# A nanobody against a Bacillus RNase A-like domain

The target was an RNase A-like domain-containing protein from Bacillus, and the sequence used may represent just one domain of it. Its binding site combined a helical surface with neighbouring loops.

Target sequence: VPGGGLGAHEARGGHLLERHVGKTDEELLQRLESDTRITGASTFTDRATAENIANNVLNNPRNQELIQNWLNNSRNNRPLALPYSGNEIIGRGIQRGSTTIEEMTNAKIILKKDANGKFILTGYPN

The binder was a 114-residue nanobody (VHH), numbered here sequentially along the chain, as is the target, rather than by an antibody scheme.

Starting nanobody: QVQLVETGGGLVQPGGSLRLSCTASGFTIEGKGLTWYRQAPGKQRELVAVIFTAGDEANYTDSVRGRFTISRDNTKNMVYLQMNSLKPEDTAVYYCNVIGLKSWGQGTQVTVSS

A model of the two together, with the target as the first chain:
């Protein structure tokens, strides 16, 4: 993963590893219980999967163009959301109002920028 | 000491009813999300019913919806599962829990057999 791997992004203030890697079903339910604003809670299967997805998203040439344009726009400090679409299971999650844990093949990677450039703020399967 | 004790299981014929009870001690259930799980032999534990703190509606897995009802009595610190129209596939050990609690009770066995 560009930027020194997911651990380096986490050290800058990201929460992907803390919130969205290797969570149990009980931890997903706890996430829904504690944060009434979210409509779902999800987790990448493991760290290797999360690193692979983040790497694919950040090295995608179309995304690199979007990232560069976003970085060059000094008036836009909003996070940048980058989608991933795949055909293999990369995680699982639960929607509010359901008792079913669903297998997931898609994801989002969310970038934030600061004075030191960009970093991965968060990411999750969907 | 935090403890959950499930009772009310037993052997019942198909079409029968059971009411499971869960006594919580060492903490209060009021204001907390509540769950029931079950585990059949050779299968993973599955979520059967849940009430979240922010909602007042219970959610059920499809196989039990309309037959099972989760409820609570905050004054007695108890959780219930009313099970009607029982089927052989409902045979399992049933566990109550509270969202965020990592401790489990021993569970109560429900066996549905003719």
């Amino acid at each position: 993963v560009p930027g020194g791997g997911l651990g380096a992004h986490e050290a800058r203030g990201g929460h992907l590893l803390e919130r969205h890697v290797g969570k149990t079903d009980e931890e997903l339910l706890q996430r829904l219980e504690s944060d009434t604003r979210i409509t779902g809670a999800s987790t990448f299967t493991d760290r290797a999967t999360a690193e692979n997805i983040a790497n694919n998203v950040l090295n995608n040439p179309r995304n690199q163009e979007l990232i560069q344009n976003w970085l060059n726009n000094s008036r836009n400090n909003r996070p940048l959301a980058l989608p991933y679409s795949g055909n293999e299971i990369i995680g699982r999650g639960i929607q509010r109002g359901s008792t079913t844990i669903e297998e997931m093949t898609n994801a989002k990677i969310i970038l934030k920028k600061d004075a030191n450039g960009k970093f991965i703020l968060t990411g999750y399967p969907n | 000491q935090v403890q959950l004790v499930e009772t009310g299981g037993g052997l019942v014929q198909p079409g029968g009813s059971l009411r499971l009870s869960c006594t919580a001690s060492g903490f209060t259930i009021e204001g907390k999300g509540l769950t029931w799980y079950r585990q059949a032999p050779g299968k993973q534990r599955e979520l059967v019913a849940v009430i979240f703190t922010a909602g007042d509606e219970a959610n059920y897995t499809d196989s039990v919806r309309g037959r099972f009802t989760i409820s609570r009595d905050n004054t007695k610190n108890m959780v219930y599962l009313q099970m009607n129209s029982l089927k052989p596939e409902d045979t399992a050990v049933y566990y109550c829990n509270v969202i965020g609690l990592k401790s489990w009770g021993q569970g109560t066995q429900v066996t549905v057999s003719s």

All structures and outcomes here are computed predictions, and none has been checked by experiment.

In the starting model, the target's helical residues E26, L29, Q30, L32 and E33 lay against the nanobody, with F52 of CDR2 and I99 of CDR3 both covering L29 and E33. Binder G33 and T53 hydrogen-bonded to target E33, while framework R45 and W104 met target E26. The target loop running from R96 to T99 faced binder L47, V50, N59 and T61. Each round's replacements were made in the incumbent, the best design up to that point, and judged against it.

## CDR2 between the target's helix and loop

Round 1 made F52K in CDR2, and predicted binding strength fell far below the incumbent's. The phenylalanine had rested against target L29, L32 and E33, whereas the lysine variant could not be placed reliably. A lysine might seem a natural partner for a glutamate, but a flexible, charged chain is probably a poor substitute for a ring over two leucines.

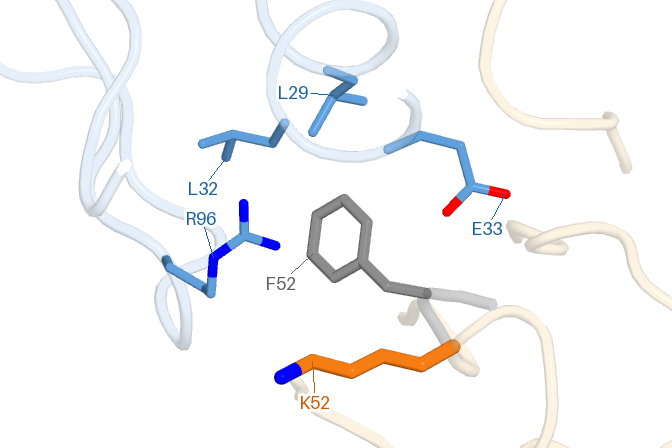
F52K laid onto the earlier pose near target L29, L32, E33 and R96, with the old side chain gray, the new one orange and target residues blue. Only one of the repeated predictions is pictured each time, with dashes for its possible hydrogen bonds; the discussion ignores those that don't recur across predictions.

In round 2, N59T in CDR2 was predicted to strengthen binding. The asparagine had contacted target G97, and threonine reached both G97 and S98, although binder T61 lost its backbone hydrogen bond to target T99. The compact, branched side chain may have fitted this loop more closely. N59T was carried forward.

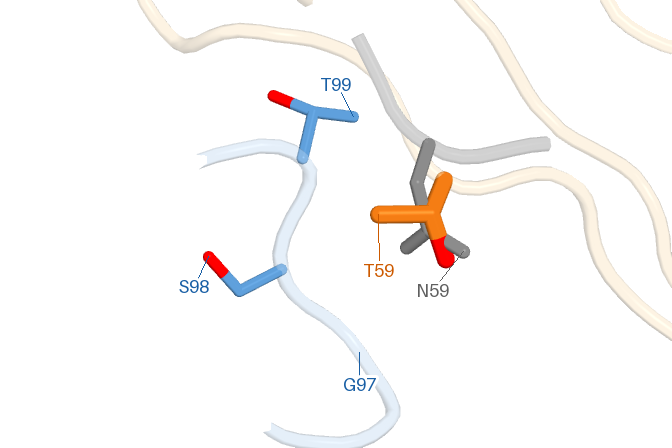
N59T beside target G97, S98 and T99.

Round 3 brought F52Y, which rendered the binder more potent in the prediction. Tyrosine lay against target L29, L32 and E33, just as phenylalanine had, so the contacts alone did not explain the gain. It preserved the ring and added a hydroxyl, which may suit the polar rim of the patch. Y52 joined the incumbent.

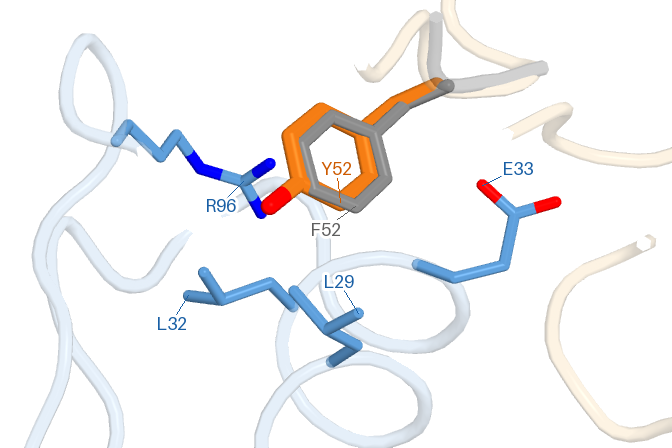
F52Y with target L29, L32, E33 and R96.

Round 4 combined V50P, Y52T and T59S, all in CDR2, and the set was predicted to be highly detrimental. Binder V50 had grazed target T99, Y52 had covered the helix and T59 had met the loop, but now no dependable complex emerged. Losing the ring was a plausible cause, though a proline can disrupt a β-strand and serine lacks threonine's methyl group. The effects could not be separated.

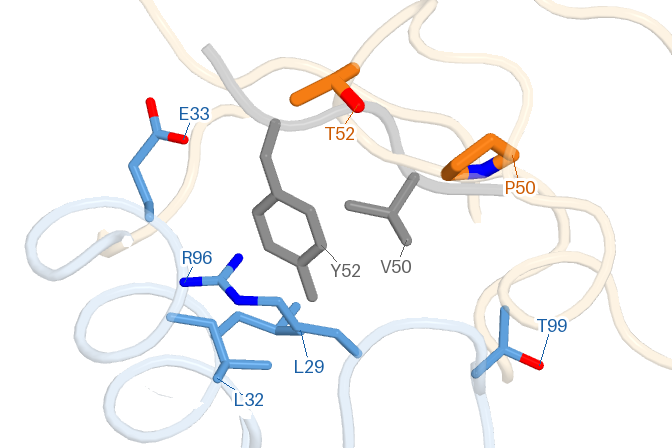
Y52T and V50P laid onto the earlier pose, with target L29, L32, E33, R96 and T99.

## CDR3 and CDR2 along the helix

Round 5 introduced G100P, L101F and K102S in CDR3, and the resulting complex was predicted to be tighter. Glycine had only brushed target Q30, whereas proline settled against it. L101 had made no lasting contact, but F101 reached target E26 and L29. Position 102 stayed clear of the target, and binder L47 lost touch with target L29. Proline may have stiffened the loop while phenylalanine covered the helix, but this round could not apportion the credit. All three replacements were kept.

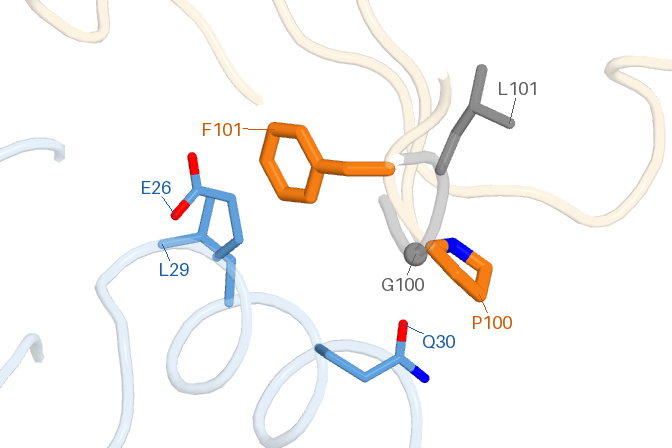
L101F and G100P against target E26, L29 and Q30.

For round 6, with K32R in CDR1 and I99V and F101M in CDR3, the computed effect on binding was unfavorable. Binder residue 32 still skimmed target E33, and V99 retained the isoleucine's contacts with target L29, Q30 and E33. M101 kept target E26 but lost L29, which binder L47 touched again. Thinner hydrophobic coverage of the helix was a reasonable explanation, without singling out either CDR3 replacement.

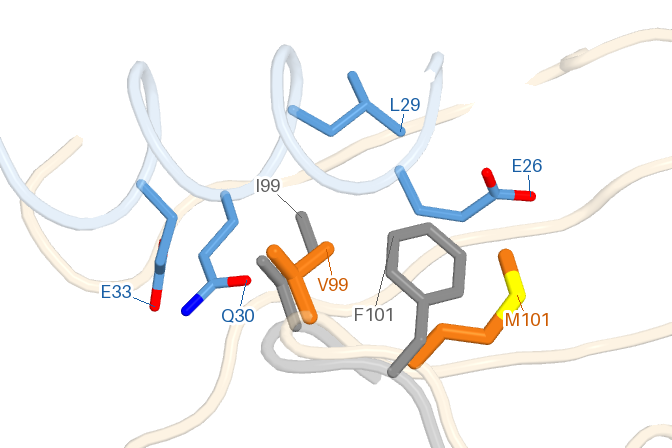
I99V and F101M with target E26, L29, Q30 and E33.

With Y52N in round 7, modelled binding was far weaker than the incumbent's. Tyrosine, which by now lay against target L32 and E33, gave way to a short amide, and the binder no longer had a well-defined position. Hydrogen-bonding capacity apparently could not stand in for a broad aromatic face.

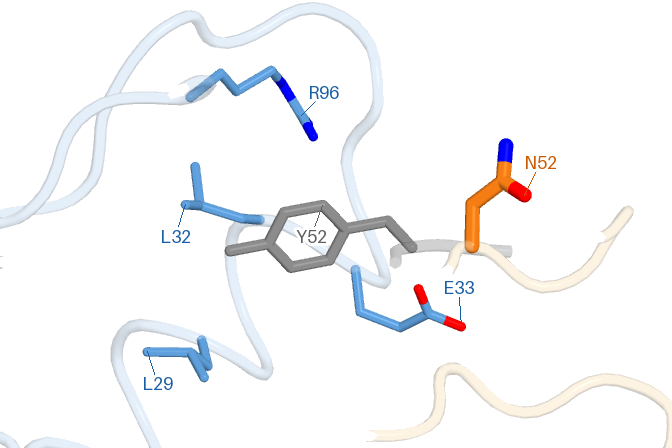
Y52N laid onto the earlier pose, with target L29, L32, E33 and R96.

## The rim near target R96 and E33

In round 8, G55D in CDR2 was predicted to leave binding essentially unchanged. Glycine had stood clear of the target, and aspartate came only into glancing contact with target R96. Opposite charges at an exposed edge often gain little, since water already solvates both well. The incumbent kept its glycine.

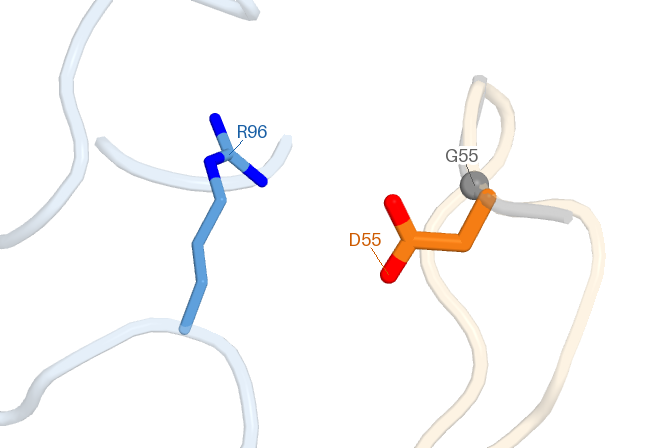
G55D near target R96.

Round 9 made K32Y in CDR1, which left the binder much less potent in the model. Both side chains only grazed target E33, but contacts changed elsewhere. Binder A54 lost target T36, I99 lost E33 and F101 lost E26, which binder S102 picked up. The ring may have disturbed the neighbouring binder loops, or the positive charge near the glutamate may have mattered.

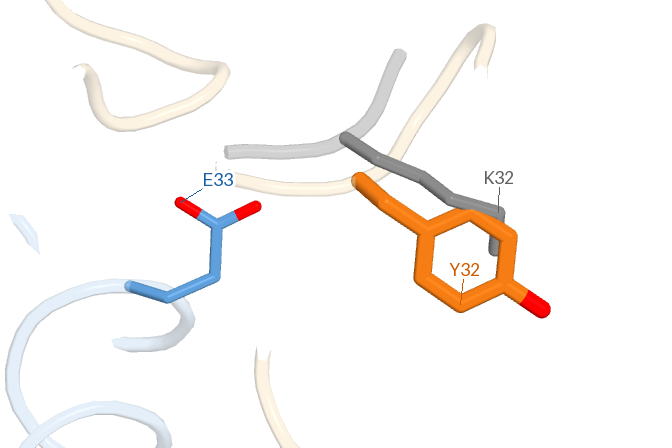
K32Y beside target E33.

K32R, applied alone in round 10, was predicted to be neutral. Arginine touched target E33 as lightly as lysine had. Set beside the tyrosine result, this suggested that a long, flexible, basic side chain suited the position. It also made K32R an unlikely cause of the decline in round 6. Lysine stayed.

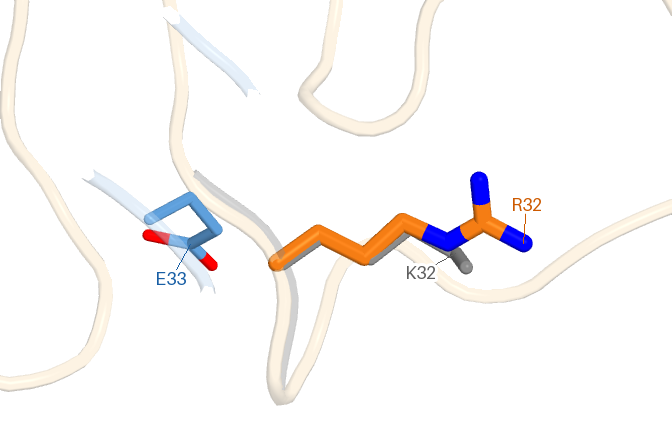
K32R beside target E33.

## CDR2 and its neighbours over target L32 and E33

Round 11 joined G31N in CDR1 to Y52N and T59R in CDR2, and the complex was predicted to be far looser. Binder G31 had brushed target E33, Y52 had covered L32 and E33, and T59 had met G97 and S98. The variant had no trustworthy placement. Because Y52N alone had done the same, little could be learned about the other two replacements.

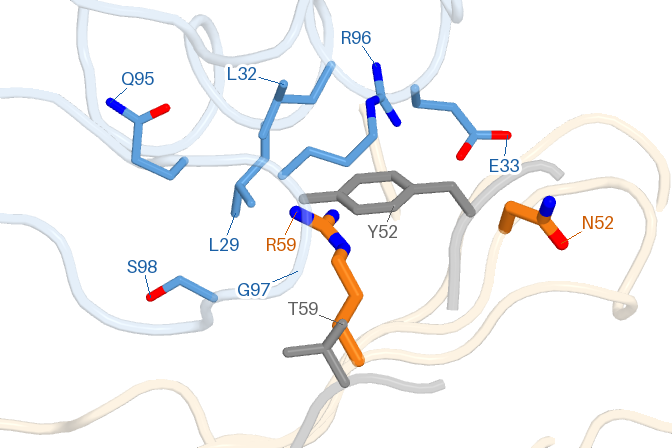
T59R and Y52N with target L29, L32, E33, Q95, R96, G97 and S98.

The computed effect of Y52Q in round 12 was strongly unfavorable. The tyrosine's contacts with target L32 and E33 gave way to an uncertain binding mode. Glutamine reaches farther than asparagine, so extra length was apparently not enough without the ring.

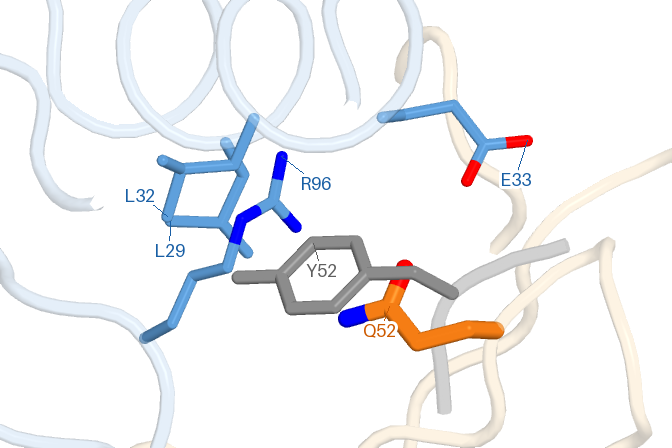
Y52Q laid onto the earlier pose, with target L29, L32, E33 and R96.

Round 13 made Y52N, T53A and A54V in CDR2, and predicted binding strength dropped far below the incumbent's. Besides the ring's contacts, the incumbent had hydrogen bonds from T53 to target E33 and a contact between A54 and target T36. The variant did not dock convincingly. Alanine removed a hydroxyl and valine added bulk, but Y52N was sufficient to explain the result.

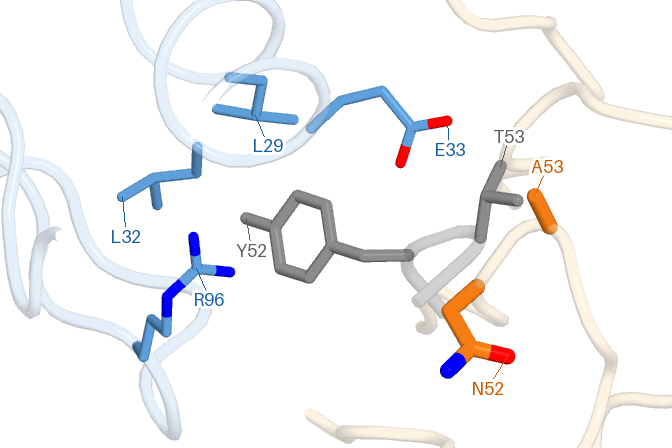
Y52N and T53A laid onto the earlier pose, with target L29, L32, E33 and R96.

## CDR3 around target L29 and Q30

In round 14, the reversion P100G was predicted to weaken binding. Glycine traded the proline's packing against target Q30 for a backbone hydrogen bond to it, and binder F101 lost both target E26 and L29. This isolated a contribution from the proline, probably that of holding the adjacent phenylalanine on the helix.

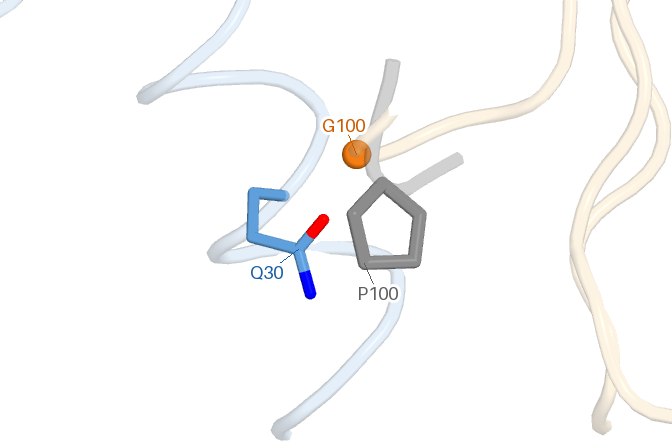
P100G beside target Q30.

P100F in round 15 rendered the binder far less potent in the prediction. The new ring touched target E33 as well as Q30, but the binder shifted and F101 again came away from target E26 and L29. As with glycine, the loop's shape seemed to matter more than a new local contact.

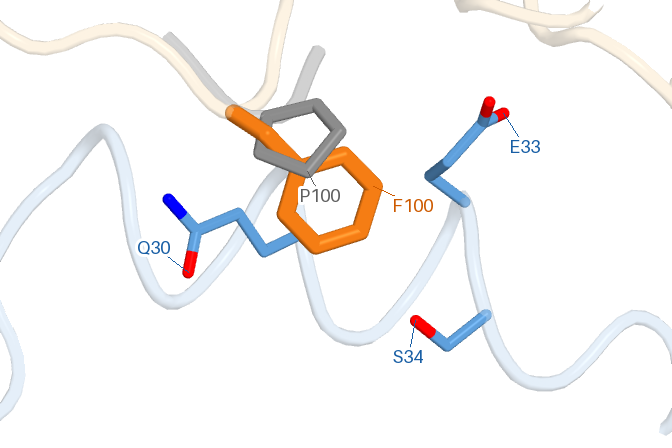
P100F with target Q30, E33 and S34.

Round 16 combined K32R, T59I and P100E, one in each CDR, and was predicted to be severely detrimental. The original residues had met target E33, the G97–S98 loop and Q30, respectively, but the variant found no reliable position. Since K32R was neutral alone, suspicion fell on the others. Isoleucine removed a hydroxyl by the target loop, and glutamate replaced the proline with a negative charge near an acidic helix.

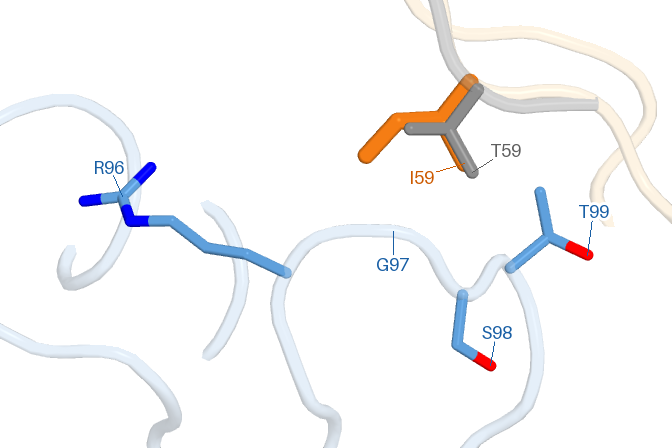
T59I laid onto the earlier pose, with target R96, G97, S98 and T99.

With I99V alone in round 17, the modelled complex was much looser. Valine kept target Q30 and E33 but lost L29, which binder L47 and Y52 now touched. Isoleucine's extra carbon probably improved the fit against the helix. The penalty was milder in round 6, where V99 still reached target L29, so it seemed to depend on the surrounding residues.

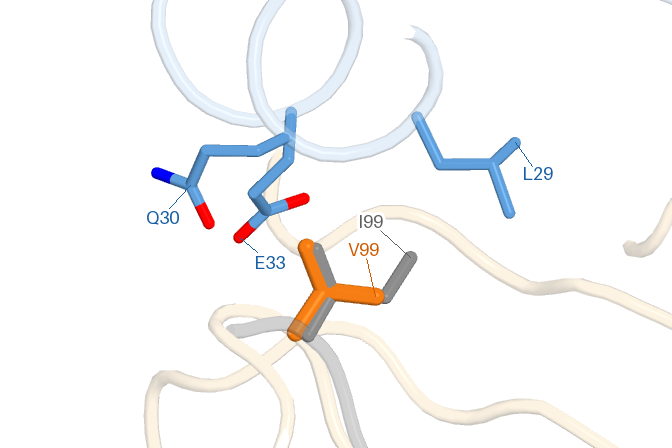
I99V with target L29, Q30 and E33.

## The base of CDR2

Round 18 made V50A, and its computed effect was strongly unfavorable. By this stage the valine had no persistent contact with the target, and alanine had none either, so the contacts did not explain the loss. Valine may have supported the nanobody's own β-sheet or nearby interface residues.

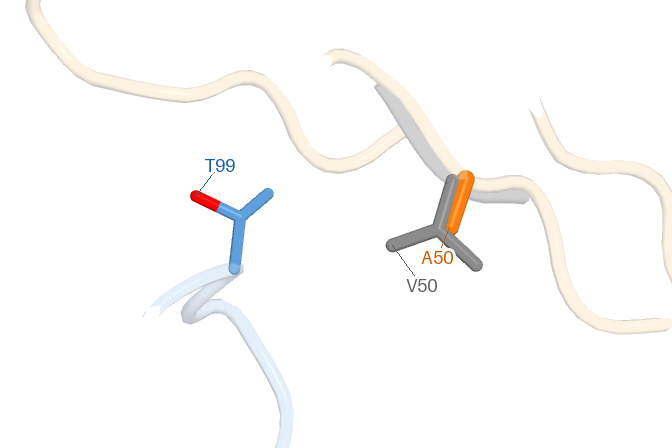
V50A near target T99.

## What this target wants from a binder

The best design was the one established in round 5, carrying F52Y, N59T, G100P, L101F and K102S. It was predicted to bind far better than the starting nanobody, with a confidently modelled interface.

Final nanobody: QVQLVETGGGLVQPGGSLRLSCTASGFTIEGKGLTWYRQAPGKQRELVAVIYTAGDEATYTDSVRGRFTISRDNTKNMVYLQMNSLKPEDTAVYYCNVIPFSSWGQGTQVTVSS

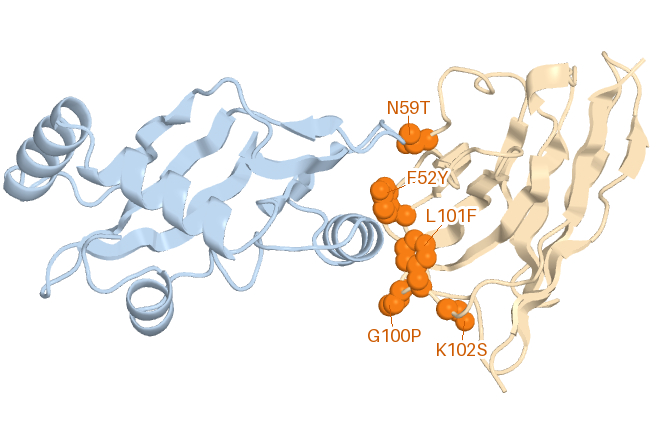
The final complex, with the target pale blue, the binder pale orange and side chains that differ from the start shown as orange spheres.

The predictions favored an aromatic ring at binder position 52 over target L32 and E33, with tyrosine ahead of phenylalanine. In CDR3 they favored isoleucine at 99 across target L29, Q30 and E33, and proline at 100 against Q30. F101 covered target E26 and L29 in the best design, although it was never changed alone. Threonine at 59 suited the target's G97–S98 loop. Binder G33 and T53 held hydrogen bonds to target E33, while A54 met T36 and L47 met T99, but their individual contributions were not tested.

Away from the main contacts, the predictions favored keeping valine at binder position 50 and lysine or arginine at 32, and an aspartate at 55 added nothing. They argued against non-aromatic polar or charged residues at 52, smaller side chains at 50 or 99, tyrosine at 32, and giving up the proline at 100, even for a residue that makes a new contact.